A leucine on a loop, beside a cysteine and a histidine, marked this site on a CheW-like domain-containing protein from Cyanobacteriota.

The target sequence, possibly one domain of that protein, was: MLLLLFHLGDERYAIDGTKVVEIIPQVLLRKLYQAPKYVAGVFNYRSKIVPAIDLCYLIGEYPCRHCLSTRIIIVNYPMPDGTTRYLGLMAERVTDTLYKSEEEWMSTEVSSEVAAYFGEMIPEKDGMIQRLRVDKLLSDAQRSWLLPENRSQ

The starting design was an 86-residue minibinder: SENFDYENPDLEEDPVEFLDLIEKFNDDKETITNVVRSTFGGYAEYRKAAKKRGNKKIAKKLKKQMKKIAKKYGKYLTKKDLKELN

The two are predicted to dock like this:
Amino acid sequence: MLLLLFHLGDERYAIDGTKVVEIIPQVLLRKLYQAPKYVAGVFNYRSKIVPAIDLCYLIGEYPCRHCLSTRIIIVNYPMPDGTTRYLGLMAERVTDTLYKSEEEWMSTEVSSEVAAYFGEMIPEKDGMIQRLRVDKLLSDAQRSWLLPENRSQ
Amino acid sequence: SENFDYENPDLEEDPVEFLDLIEKFNDDKETITNVVRSTFGGYAEYRKAAKKRGNKKIAKKLKKQMKKIAKKYGKYLTKKDLKELN
């Protein structure tokens, strides 16, 4: 599987590269007042208002550093009706890819309270990489709040 | 705007390596152009902030990184973009 690599603090993470629409530099975000703290804001992408989540906050309860290496990974996020919506993932040091056979992946069964978005660990020369499941990043409540269904009526 | 950490830019990463990564995920010329211009513009904004604060070492390093982008990806930049090197 081709993986997109990034950092949240000092730890390396990966997502499935097939979920990635685009990687863009950090953009000016319009804040959503009263949004949960893991919501970085909204931005305009291809004439659509796209929410961005701060992965450092979602996973570790601290904000991403807003520096040059902090970028927004735009993914196709699966919806219950089988469609997809754009979602921005703010992450640190988004600079590299890695191909790894799934046979090299290790289970993360150490913690029974591991959040649904944690996947397998991937051993590397310089340490372990934590895979994130893009489709599990948001709970049903979080998804409904952040990515409401279109109201055509 | 005010949310950027202009005091502590992460200069360990090569912007050209990031842009080379973008070509692995995209072959659409408009997408690549938008990312190159946005990346270059981001470095320019950090350089302006560094110059305003009198941090000459950071401003010089940011200019050097902008020149690297222009050298390899300059075909995606406008003349207006490139004036930011001045």

That leucine was L68. The binder's opening loop ran alongside it, its first helix lay across the target's strands near I23 and T97, and its second helix stretched from target E22 back to L68. Every structure and outcome here was a model's prediction, plausible but never checked by experiment. Each variant was compared with the parent sequence, meaning the best design up to that point.

The first variant combined T31H, A70K and K80E. Binder T31, in the second helix, rested against target E22, while the other two had no steady contact. The variant outperformed the start in silico and became the parent sequence. The histidine kept the old contact and added a hydrogen bond to target R46, a likely source of the gain, though that swap was never tested alone.

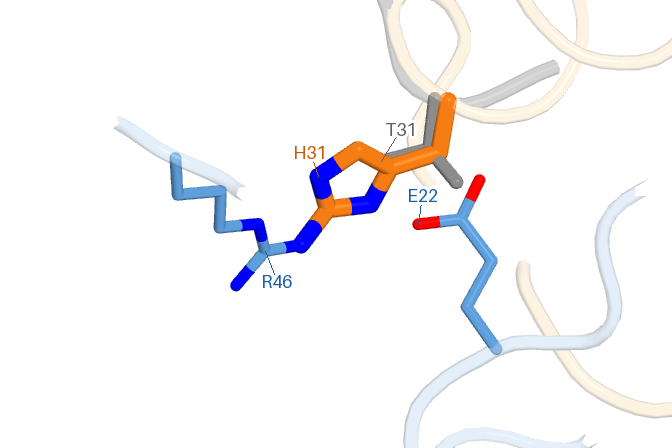
T31H beside target E22 and R46, with the old side chain gray, the new one orange and target residues blue. Throughout, dashed lines are the polar contacts of just the one model drawn; a bond that most other predictions lack is treated as absent in the text.

Next came E2Y and N8W in the opening loop, where E2 had no lasting partner and N8 grazed target C67. Predicted affinity fell sharply. The model could not place the binder confidently, so the contacts offered no explanation.

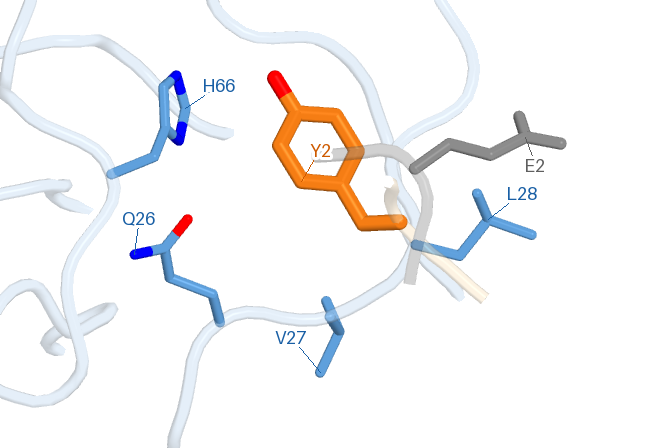
E2Y with target Q26, V27, L28 and H66.

E12D and G42L changed a loop glutamate without steady contact and a second-helix glycine that brushed target L68. This variant was far more likely to bind, by the model, and both swaps were carried forward. Binder L42 now nestled against target L68, and binder P9 joined it there, adding a backbone hydrogen bond. Binder F4 reached target L28, while L21 let go of target L4 and I23. Leucine plausibly filled a hydrophobic gap and steadied the helix, although E12D may have contributed.

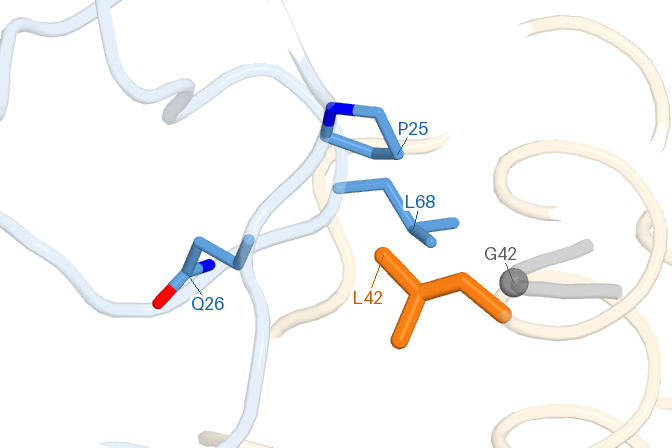
G42L with target P25, Q26 and L68.

D5R and T39W replaced a loop aspartate, hydrogen-bonded backbone to backbone with target H66, and a second-helix threonine at the edge of target P25. The pair was expected to hurt badly. No reliable complex emerged; perhaps tryptophan was too bulky there.

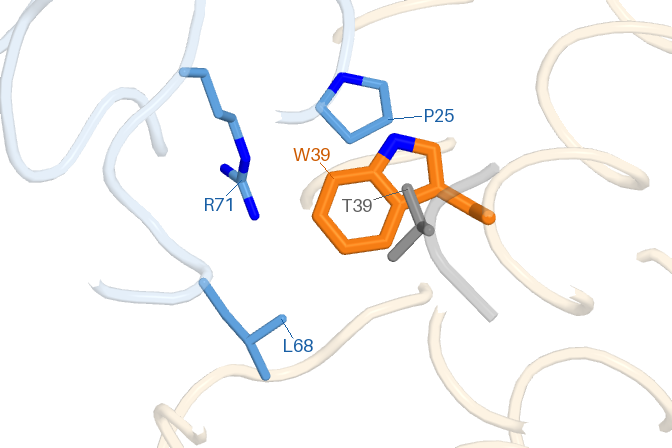
T39W with target P25, L68 and R71.

F18Q came with S38W. In the first helix, F18 lay against target I23 and R71; in the second, S38 met target P25. The variant underperformed by a wide margin in silico. Tryptophan spread onto target I24 and V27, but glutamine lost I23, and binder E13 lost its salt bridge to R71. The added surface apparently could not make up for those losses.

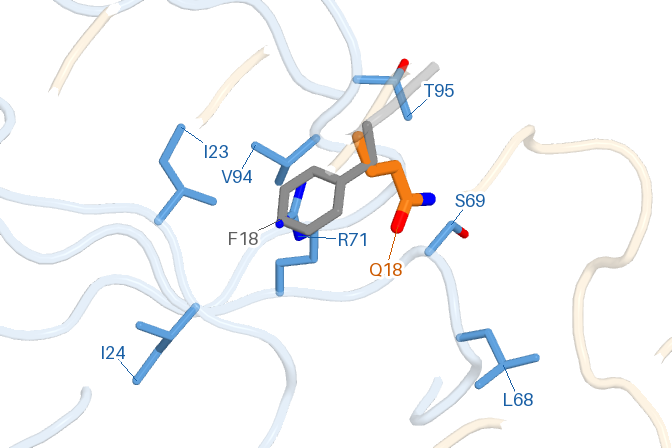
F18Q amid target residues including I23, R71 and T95.

L21Y and T39F put aromatic rings where first-helix L21 touched target T95, D96 and T97, and where T39 skimmed target P25. By the model, binding became much less likely, and the binder's placement was uncertain. Crowding at position 39 would fit both rings tried there, but neither was tested alone.

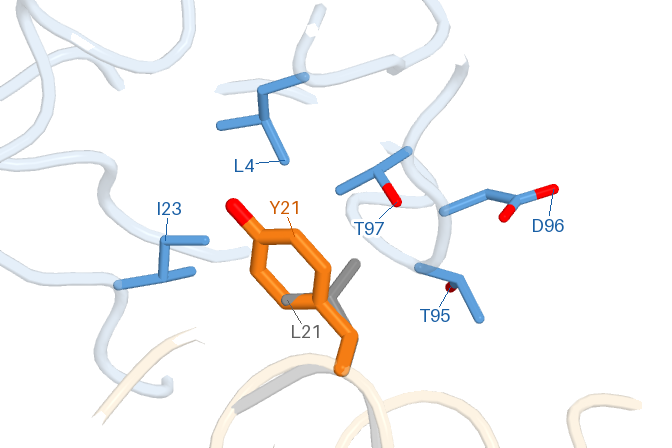
L21Y, overlaid on the parent's pose, with target L4, I23, T95, D96 and T97.

N8L and Y46L followed. N8 only grazed target C67, whereas second-helix Y46 leaned on target L68 and hydrogen-bonded to the backbone of H66. Predicted affinity dropped steeply. Leucine at 46 had no hydroxyl for that bond and scarcely reached L68. The binder's loop also shifted, with N3 and D5 losing their bonds to target H66 as E7 gained one. The tyrosine may have helped keep the two loops aligned.

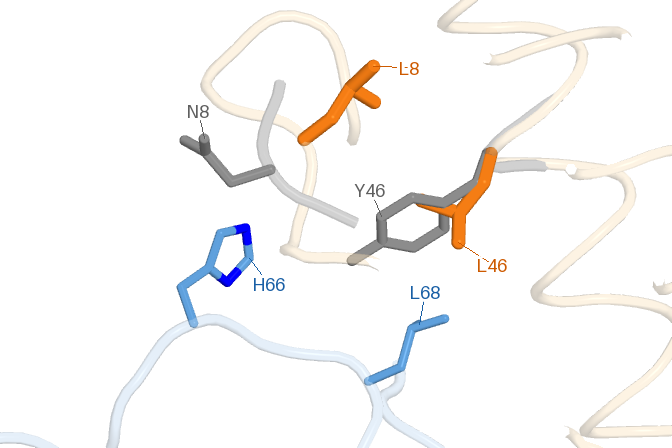
Y46L and N8L with target H66 and L68, the old binder overlaid on the new pose.

H31E and L62W altered the histidine that touched target E22 and R46, and a third-helix leucine just within reach of target L68. These swaps were expected to hurt greatly, and the model settled on no trustworthy arrangement. Repulsion between the new glutamate and target E22 was one possible cause, the tryptophan's bulk another.

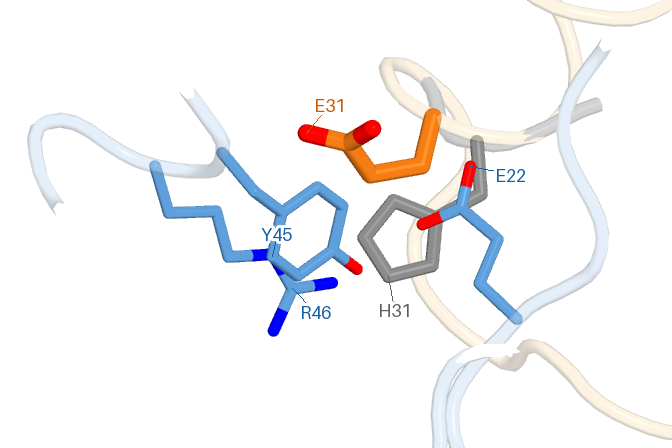
H31E with target E22, Y45 and R46.

E17T, F25A and Y43A all shortened side chains. In the first helix, E17 brushed target T95, and F25 covered target G17, V20 and T97; in the second, Y43 pressed on target L68. In silico, the variant underperformed severely and could not be positioned with confidence. Removing both rings probably stripped hydrophobic support from separate parts of the interface.

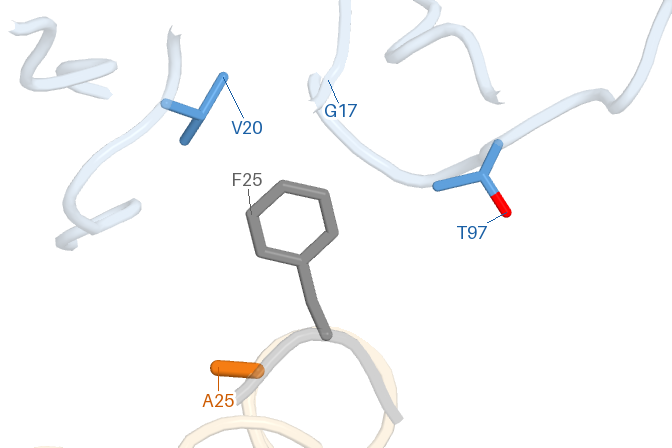
F25A, overlaid on the parent's pose, with target G17, V20 and T97.

P9I, F25E and Y43Q revisited those aromatic contacts, along with the loop proline that held target L68 through packing and a backbone bond. There was a large fall in predicted affinity. Isoleucine merely grazed target H66, glutamate found no steady partner, and glutamine hardly met L68. Polar side chains seemed poorly suited to these largely nonpolar patches.

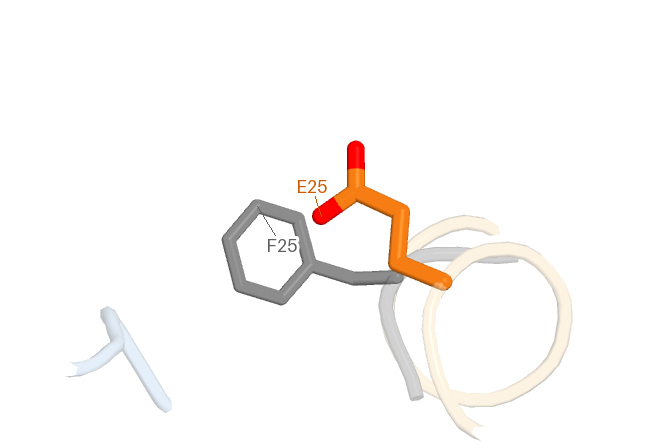
F25E, with the old binder overlaid on the new pose and no target residue close enough to draw.

D10V and I22V introduced valines. Loop residue D10 touched target C67 and hydrogen-bonded to S69, while first-helix I22 sat against target I23. The model made this variant less likely to bind. V10 kept C67 but lost the hydrogen bond, V22 almost lost I23, and binder H31 switched its bond from target R46 to E22. Several small losses may have added up.

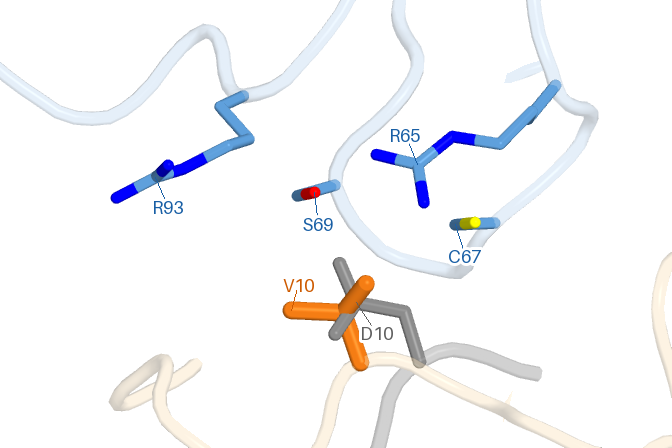
D10V with target R65, C67, S69 and R93.

D5S, K29E and L42R changed the binder's backbone partner for target H66, a second-helix lysine with no steady contact, and the leucine against target L68. Predicted affinity fell a long way. Serine preserved the H66 contacts. Arginine still touched L68 and even bonded to the backbone of target Q26, but binder P9 lost its backbone bond to L68. A long, charged side chain may have disturbed that hydrophobic cluster.

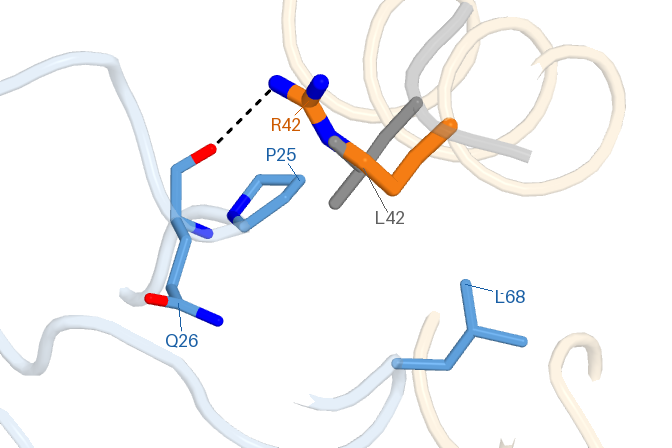
L42R with target P25, Q26 and L68.

Then came E13G, F18Q and F25L. Loop residue E13 touched target S69, formed a salt bridge with R71 and hydrogen-bonded to T95, while the phenylalanines covered the target patches around I23 and V20. Together the swaps were expected to hurt considerably. The model gave no dependable complex, possibly because charge pairing and aromatic packing were removed at once.

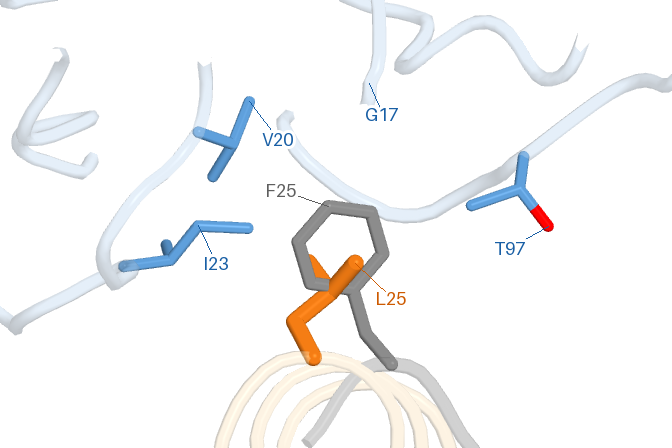
F25L with target G17, V20, I23 and T97.

F4E, D5E and E13L all lay in the binder's loop. F4 rested on target Q26, V27 and L28, D5 paired with target H66, and E13 bridged to target R71. This combination heavily underperformed the parent sequence in silico. E4 lost steady contact, E5 only skimmed target L28, and L13 met target S69 and R93 without polar bonds. Binder N3 and P9 lost backbone bonds too, suggesting that the loop had peeled away.

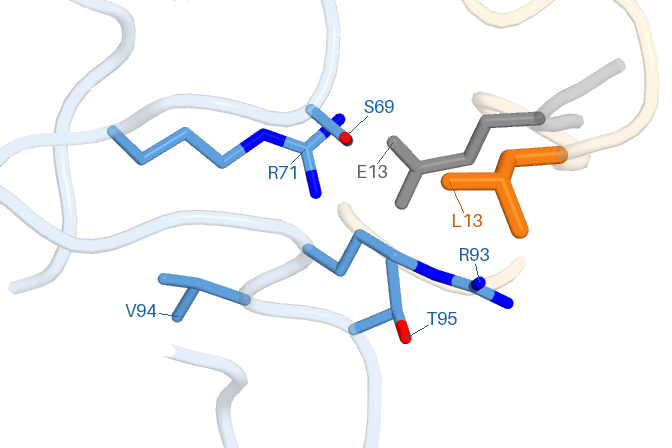
E13L with target S69, R71, R93, V94 and T95.

E13A and Y46E replaced that same salt-bridging glutamate and the tyrosine engaging target H66 and L68. Predicted affinity fell. Alanine only brushed target S69 and T95, and E46 kept L68 but lost the H66 bond. Binder F4 moved onto target H66, C67 and L68, which may have partly offset the missing polar bonds.

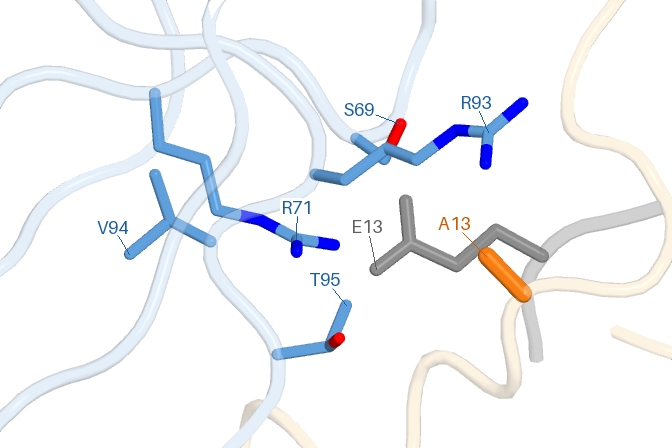
E13A with target S69, R71, R93, V94 and T95.

D10Y and Y43E swapped out the aspartate at target C67 and S69 and a tyrosine against target L68. By the model, the result was far less likely to bind. Y10 turned to target R93, E43 scarcely touched L68, and binder N3 and F4 lost contacts. A new salt bridge from binder D5 to target R65 apparently could not compensate.

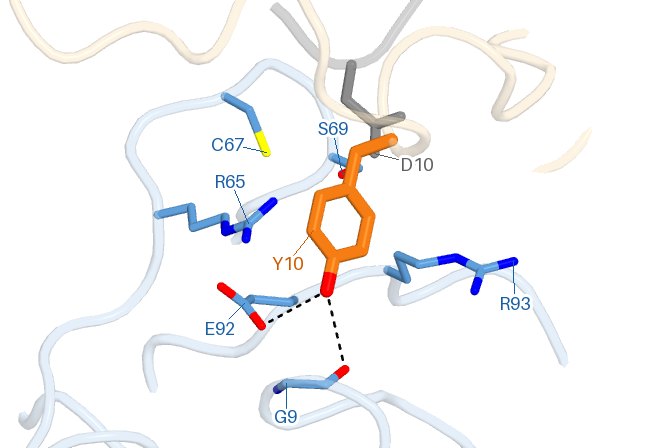
D10Y amid target residues including R65, C67, S69 and R93.

The best design overall was therefore the third variant, carrying E12D, T31H, G42L, A70K and K80E. It far outperformed the start in silico, with a confidently predicted interface.

Its sequence was: SENFDYENPDLDEDPVEFLDLIEKFNDDKEHITNVVRSTFGLYAEYRKAAKKRGNKKIAKKLKKQMKKIKKKYGKYLTKEDLKELN

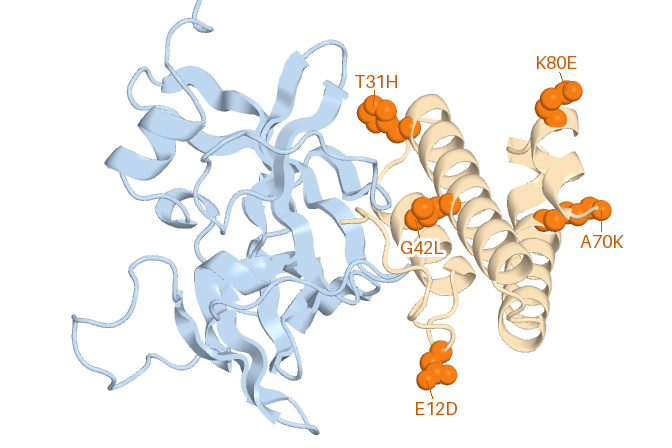
The whole final complex, with the target pale blue, the binder pale orange and side chains changed from the start as orange spheres.

So what did this target want? The predictions favored a hydrophobic collar around target L68, built from binder P9, L42, Y43 and Y46, with the Y46 hydroxyl reaching the backbone of target H66. Across the target's strands, they favored aromatic F18 and F25 alongside aliphatic L21 and I22. In the binder's loop, they favored a ring at position 4, backbone pairing at 5 and 9, and acidic side chains at 10 and 13 for target S69 and R71. Histidine at 31 suited target E22 and R46.

Because the swaps came in groups, each preference remained an inference. Still, the predictions argued against charges in the collar, smaller or polar replacements for the phenylalanines, large rings at position 39, and new contacts gained at the expense of the loop's backbone pairing.